# Designing a minibinder against a DUF4254 protein

The target is a bacterial DUF4254 domain-containing protein, or possibly one domain of it. Its binding site combines a helical surface, where hydrophobic side chains lie among charged ones, with a short strand and neighbouring loops.

Target sequence: MEPGNCLRITTLASGWRDKDSVLLHACFQLLGDFLAQELDESQPDADSSHRAAHAELRELHQWWMAKRGAEVPNEADYAVENAKLKRLIDLRWAMWT

The binder has 63 residues, with two helices and two strands.

Starting sequence: SLSDDEFRSQVRQVFEDHLEENGIEVLDGKLVGDPEGKIILRYNNVRRLMIELLDKLQPVVDQ

The two are predicted to dock like this:
Amino acid sequence: MEPGNCLRITTLASGWRDKDSVLLHACFQLLGDFLAQELDESQPDADSSHRAAHAELRELHQWWMAKRGAEVPNEADYAVENAKLKRLIDLRWAMWT
Amino acid sequence: SLSDDEFRSQVRQVFEDHLEENGIEVLDGKLVGDPEGKIILRYNNVRRLMIELLDKLQPVVDQ
Repeated sequence: MEPGNCLRITTLASGWRDKDSVLLHACFQLLGDFLAQELDESQPDADSSHRAAHAELRELHQWWMAKRGAEVPNEADYAVENAKLKRLIDLRWAMWT
Repeated sequence: SLSDDEFRSQVRQVFEDHLEENGIEVLDGKLVGDPEGKIILRYNNVRRLMIELLDKLQPVVDQ
């Protein structure tokens, strides 16, 4: 259905935003939506690789929530954001099986 | 490997290409051409954008 097929970014303030920030927020919104669906827990056959990946995904989500999701980053913030986004991308395979 | 600035530039470029392909503009935090004024991405599109970024992170095969 369309609501389940559309991703809504809830962490960007109104106003003009850099496009790299928009995509960053979109990726972490995808992560949050995926983890919210874990309440269903209908995946009893996850192997140890999936369990480890999901644990890392939960850690990434905790980091994202601790940022409180909107501050304009400085250069040091960019380096941390980039590292976290790169790790999320490396773990994307665990988010849609 | 990409520097932090180069990586952010690639993130921006990947999203710009996506917007252009779909005729979407971003103004004041809203997507132009979106009747509700929300940034609407489909999950499959975000998945593809991540794969495109992954390809940029590993530009060389020999290791």

Every structure and outcome here comes from computational prediction, and none has been measured. Each variant makes replacements in the parent, the best binder so far, which is initially the starting design.

## 1. R8M/R12K

Binder Arg8 forms salt bridges with target Asp20 and Glu81, and binder Arg12 also pairs with that aspartate. Can methionine and lysine stand in for them?

Predicted binding is much weaker, and no reliable pose emerges. Lysine keeps its position positive while methionine does not, so losing Arg8 is the likelier cause, although neither replacement is tested alone.

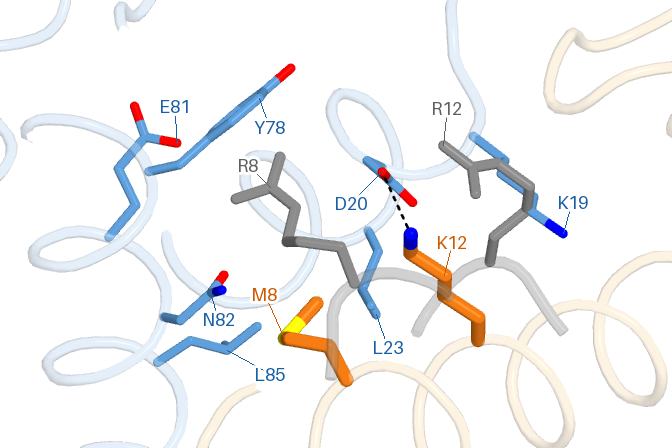
R8M/R12K near target Asp20, Glu81 and Asn82, with old side chains in gray, new ones in orange and target residues in blue. Here and below, any dashes link polar atoms that lie close in one sampled model; some don't hold up in repeat predictions, and the text doesn't count them.

## 2. R12V/Y43A

Binder Arg12 pairs with target Asp20, while the binder's loop residue Tyr43 lies against target Leu7 and Leu30 and hydrogen-bonds to Asp33. What happens when both shrink?

The modelled interface deteriorates. Val12 still touches target Asp20, without a salt bridge, and Ala43 keeps the backbone bond to target Asn5 but loses the ring's contacts. Either loss could contribute.

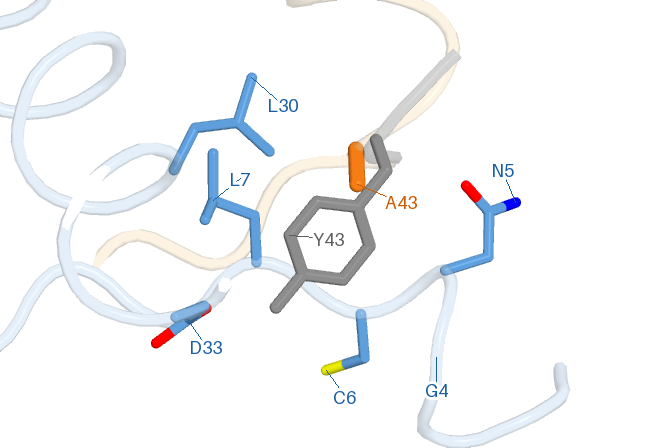
Y43A beside target Asn5, Leu7, Leu30 and Asp33.

## 3. F7S/V26I/M50W/L54D

Binder Phe7 rests on target Leu85 and Lys86, binder Met50 among target Cys27, Leu30 and Met95, and binder Leu54 on target Ile89. Binder Val26 only grazes the target. How does this mix of polar and bulkier replacements fare?

Predicted affinity is far lower, with no dependable placement of the binder. Serine and aspartate probably sacrifice hydrophobic packing, and tryptophan may crowd its site, but their effects cannot be separated.

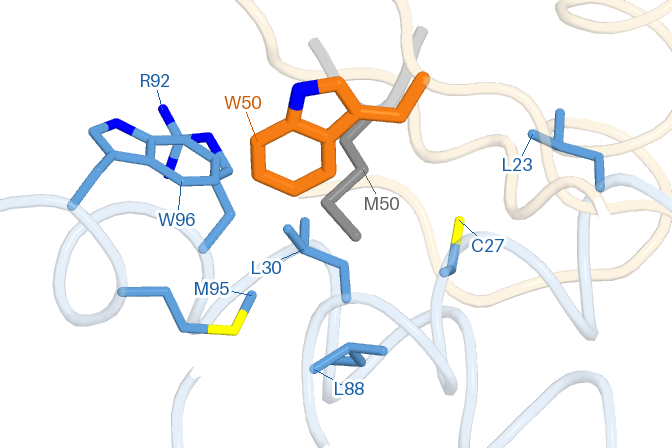
M50W laid onto the parent's pose, among target Cys27, Leu30, Leu88 and Met95.

## 4. L27Y

Leu27, in the binder's first strand, makes no lasting contact with the target. Does a tyrosine here matter?

The predicted effect is strongly negative, and the pose becomes uncertain. Interface contacts do not explain this; the ring may disturb the binder's own fold.

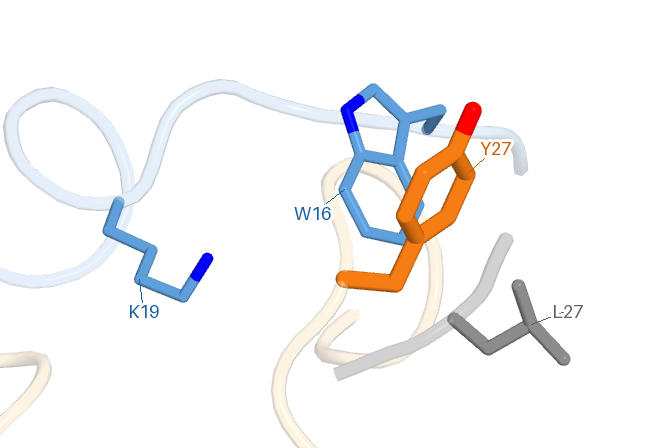
L27Y laid onto the parent's pose, with target Trp16 and Lys19.

## 5. R8L/Y43A/R47Q/L57M

Alongside the salt-bridging Arg8 and the loop's Tyr43, this variant changes Arg47 and Leu57 of the binder's second helix, which touch target Trp96 and Lys86 respectively. What follows from replacing all four?

The variant is expected to be a much weaker binder and has no trustworthy pose. Removing two positive charges, including the one facing target Asp20 and Glu81, is a plausible cause.

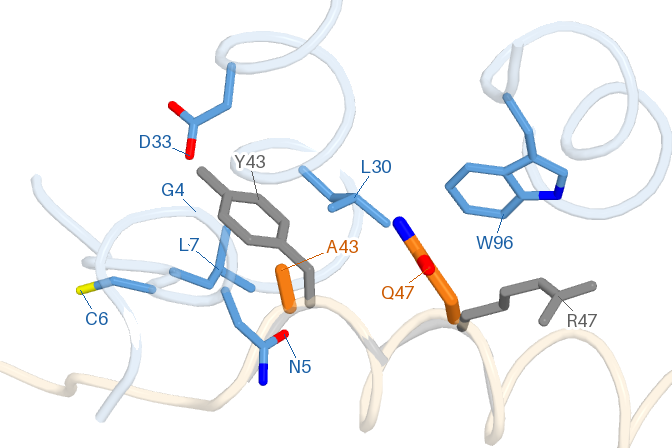
Y43A/R47Q with target Leu7, Leu30, Asp33 and Trp96.

## 6. R47V

Binder Arg47 leans on target Trp96. Does a small hydrophobic side chain suit that aromatic neighbour?

The modelled interface deteriorates sharply, leaving the binder's position unresolved. Valine may be too short to reach the tryptophan, and its branching near the backbone is generally unfavorable in a helix.

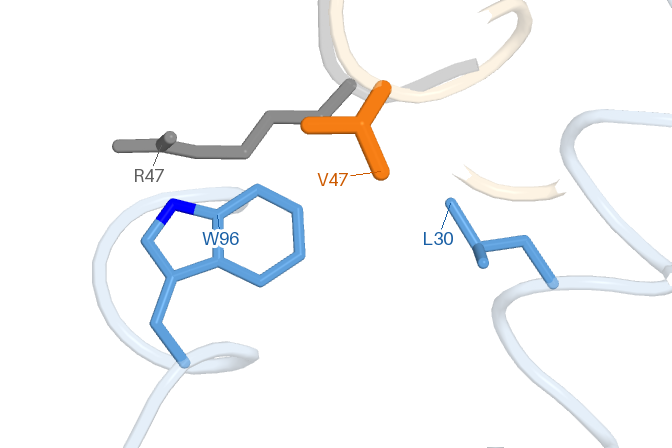
R47V near target Leu30 and Trp96.

## 7. L19I/R42I

Binder Leu19 meets target Lys19, while Arg42, in the binder's second strand, brushes target Asn5 and Cys6. What does isoleucine do at both positions?

Predicted binding is far weaker, and no clear pose is found. These modest contacts hardly explain the result, though altered helix packing or the lost charge might.

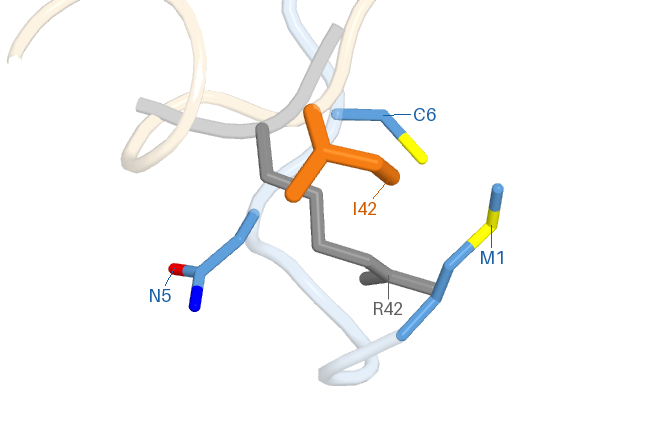
R42I beside target Met1, Asn5 and Cys6.

## 8. R8Y/Y43K

Binder Arg8 pairs with target Asp20 and Glu81, and binder Tyr43 hydrogen-bonds to target Asp33. What if the first position becomes aromatic and the second positive?

Predicted affinity is much lower, without a reliable complex to inspect. Lysine could in principle pair with target Asp33, but tyrosine cannot reproduce the arginine's salt bridges, which may again be the problem.

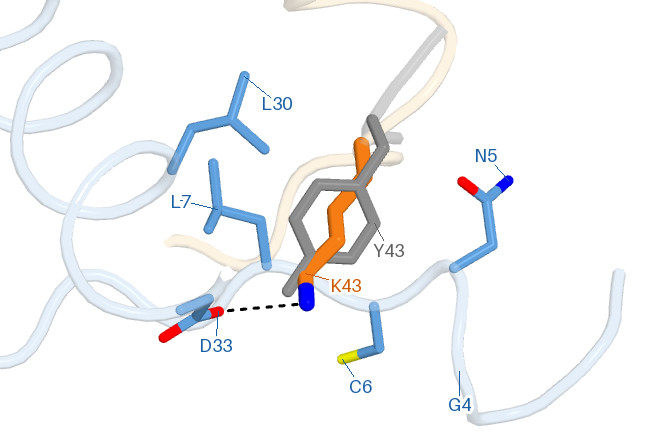
Y43K with target Asn5, Leu7, Leu30 and Asp33.

## 9. Y43A/M50F

Binder Tyr43 and Met50 both touch target Leu30, and the methionine also reaches target Cys27, Leu88 and Met95. What comes of removing one ring and adding another?

The modelled interface improves, and this variant becomes the parent. The binder shifts: Phe50 meets target Ala26, Ala43 keeps its backbone bond to target Asn5, and binder Val46 gains one to target Gly4. Binder Arg8 loses its salt bridge to target Asp20. Since Y43A also appears in variants predicted to be weaker, its value probably depends on its partners; here it may let the binder settle differently.

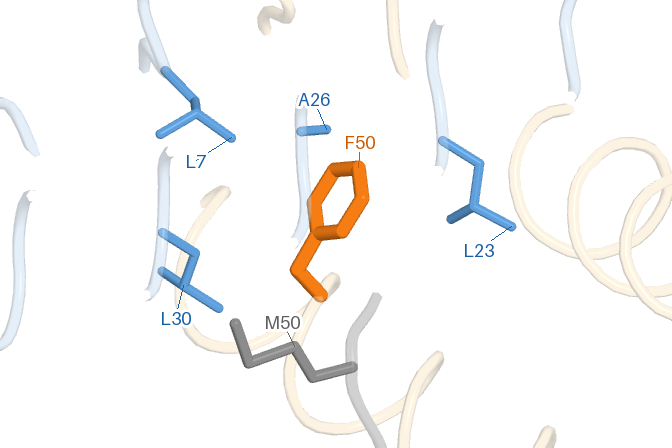
M50F with the old binder laid onto the new pose, near target Leu23, Ala26 and Leu30.

## 10. D4F/D28A/K38N/Q58Y

In the new parent, Asp4 hydrogen-bonds to target Asn82, and Gln58 to target Asp90 and Arg92. Binder Lys38 touches target Thr10, and binder Asp28 skims target Ser14. How does exchanging these polar residues turn out?

The predicted effect is strongly negative, with no settled pose. Lost hydrogen bonds from both helices could be responsible, but no single replacement can be blamed.

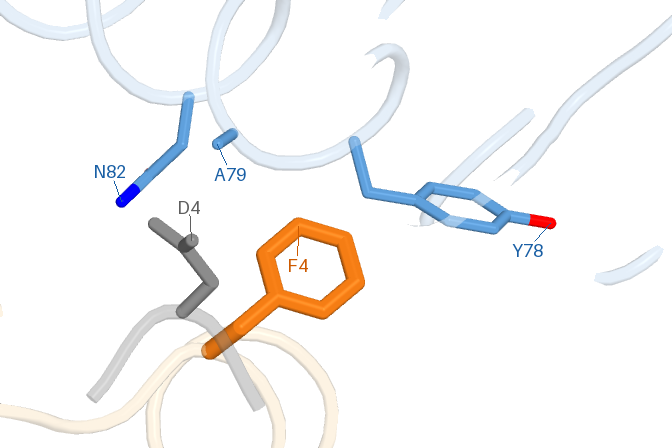
D4F beside target Tyr78, Ala79 and Asn82.

## 11. N44P

Asn44, in the loop before the binder's second helix, has only faint contact with target Gly4 and Asn5. What does a rigid proline do here?

Predicted binding is stronger, and N44P is carried forward. Proline itself hardly meets the target, but binder Asp34 now touches target Arg8, and binder Lys38 and Ile39 hydrogen-bond to the backbone of target Thr10 and Leu12 respectively. A stiffer loop may help align the neighbouring strand.

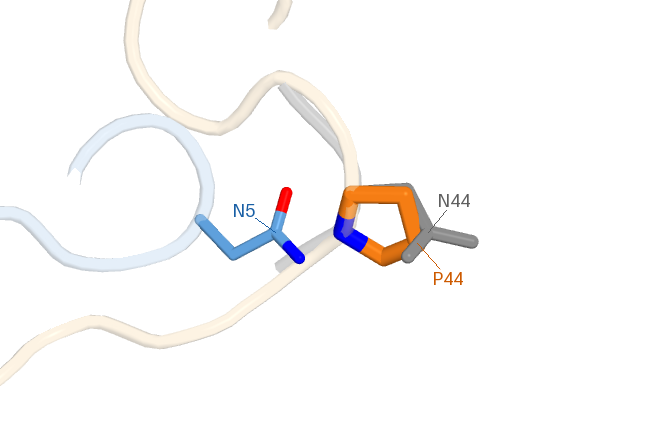
N44P next to target Asn5.

## 12. I39F/L54Y

Binder Ile39 makes backbone bonds with target Ile9 and Leu12, while binder Leu54 now rests on target Arg92. Do aromatic side chains suit these places?

Predicted affinity is far lower. In a shifted pose, Phe39 contacts target Ile9 and Val22 but loses the bond to Leu12, and Tyr54 adds target Ile89. Binder Lys30 and Asp34 lose loop contacts, suggesting that the added bulk displaces the strand region.

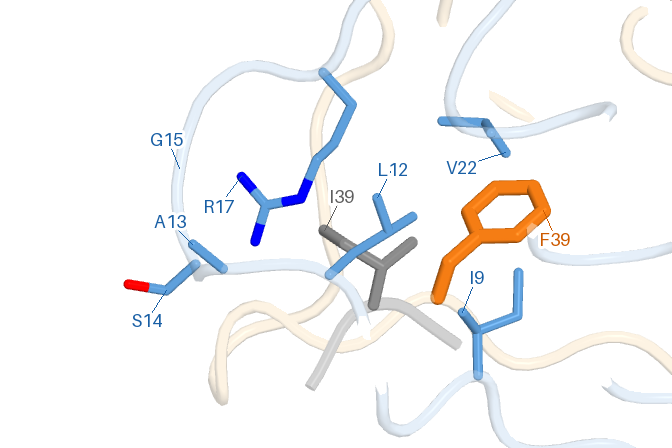
I39F among target Ile9, Leu12 and Val22.

## 13. F7A/R47Y

Binder Phe7 lies against target Asn82 and Lys86. Binder Arg47 now touches target Leu7 and Leu30 and forms a salt bridge with Asp33. Can alanine and tyrosine take over?

The variant is expected to be a much weaker binder, and its placement is uncertain. Alanine probably leaves a gap under the first helix, while tyrosine gives up the salt bridge; either could be costly.

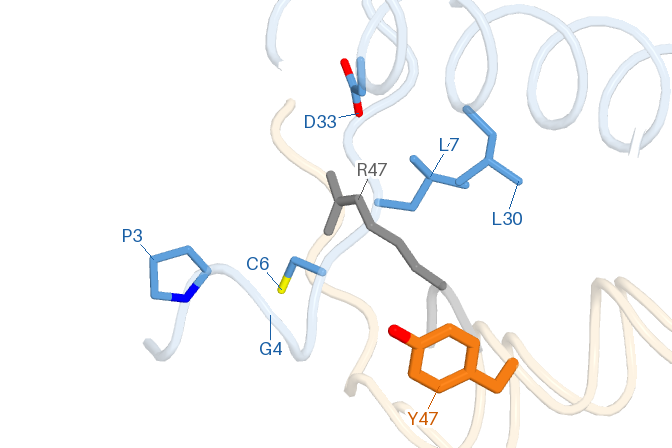
R47Y laid onto the parent's pose, near target Leu7, Leu30 and Asp33.

## 14. L31E

Binder Leu31 sits in a loop with no persistent target contact. Does a negative charge there make a difference?

Predicted binding is essentially unchanged, so the parent stays. Glu31 likewise finds no steady partner, and probably faces solvent.

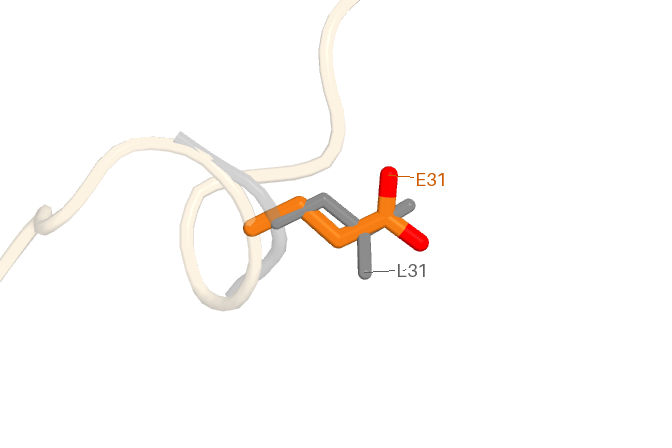
L31E, with no target residue close enough to be drawn.

## 15. D4F/D55Y

Binder Asp4 hydrogen-bonds to target Asn82, and binder Asp55 forms a salt bridge with target Arg92. What if both acids become aromatic?

The modelled interface deteriorates greatly, and no convincing pose remains. Phenylalanine cannot supply the side-chain hydrogen bond, nor tyrosine the salt bridge, so one or both polar links may help position the helices.

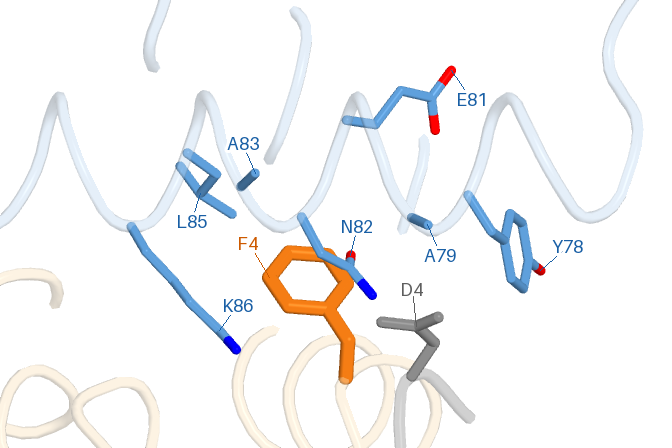
D4F laid onto the parent's pose, with target Tyr78, Ala79 and Asn82.

## 16. I40E/A43Q

Binder Ile40 lies across target Cys6 and Arg8, and binder Ala43 bonds to the backbone of target Asn5. How do longer, polar side chains fare?

Predicted affinity is lower. Glu40 gains a salt bridge with target Arg8, but Gln43 loses the backbone bond, and binder Asp28 loses contacts with target Ser14 and Gly15. The new charge pair apparently does not repay these losses.

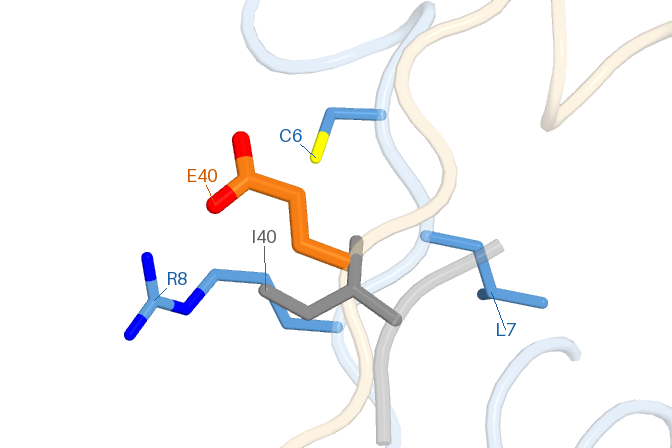
I40E beside target Cys6, Leu7 and Arg8.

## 17. R12V/L31E/R47H/F50M

Binder Arg12 touches target Asp20, binder Leu31 has no steady partner, and binder Arg47 pairs with target Asp33. In this parent, Phe50 contacts target Leu23, Ala26, Cys27 and Leu30. What do these replacements do together?

The predicted effect is positive, and all four are kept. His47 hydrogen-bonds to target Asp33 and nestles against Leu7, Leu30 and Trp96. Binder Met50 and Ile51 both meet target Leu30. Val12 still touches target Asp20, with which binder Arg8 regains its salt bridge. Histidine's compact polar ring may suit this mixed patch, but only L31E has been tested alone, with no clear effect.

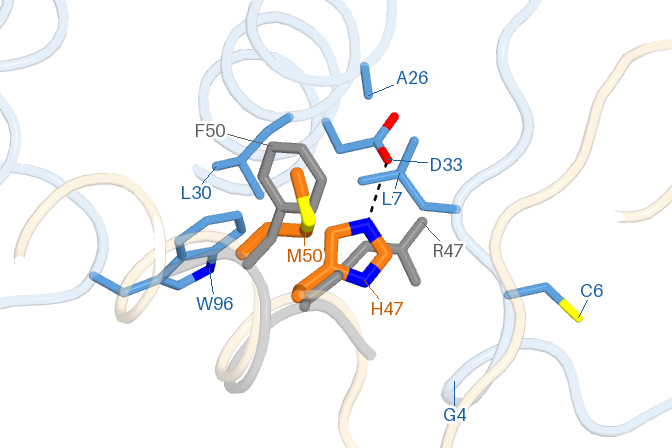
R47H/F50M among target Leu7, Leu30, Asp33 and Trp96.

## What the target asks of a binder

Variant 17 is the best overall, with much stronger predicted binding than the start and a confidently modelled interface. Its net changes are R12V/L31E/Y43A/N44P/R47H, since position 50 returns to methionine.

Final sequence: SLSDDEFRSQVVQVFEDHLEENGIEVLDGKEVGDPEGKIILRAPNVHRLMIELLDKLQPVVDQ

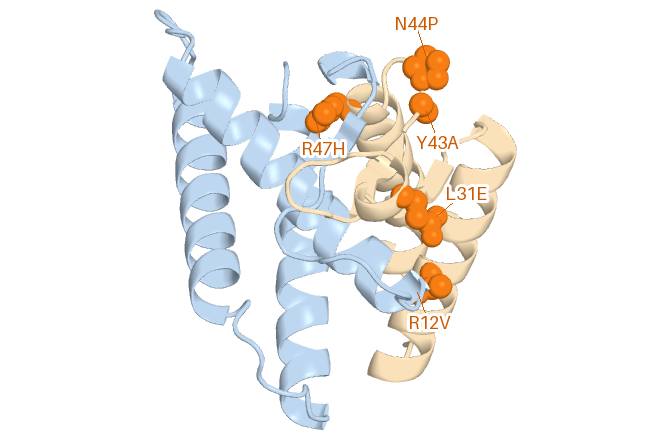
The final complex, with the target in pale blue, the binder in pale orange and side chains that differ from the start as orange spheres.

On the binder's first helix, the predictions favor Arg8 facing target Asp20 and Glu81, a small polar Asp4 near target Asn82, and an aromatic Phe7 against target Lys86, although the evidence comes from combined replacements. Hydrophobic binder Val11 and Phe15 cover target Leu23.

Along the target's strand, they favor backbone pairing through binder Ile39, Leu41 and Ala43, with aliphatic side chains at positions 39 and 40 and proline at 44.

On the second helix, they favor histidine or arginine at 47, able both to pack and to bond with target Asp33. Hydrophobic binder residues at 50, 51 and 54 surround target Leu30, and binder Asp55 pairs with target Arg92.

The predictions argue against valine at binder position 47 and tyrosine at 27, each strongly unfavorable alone. They also disfavor combinations that strip away the polar anchors, shrink binder Phe7, or gain side-chain contacts at the expense of backbone hydrogen bonds.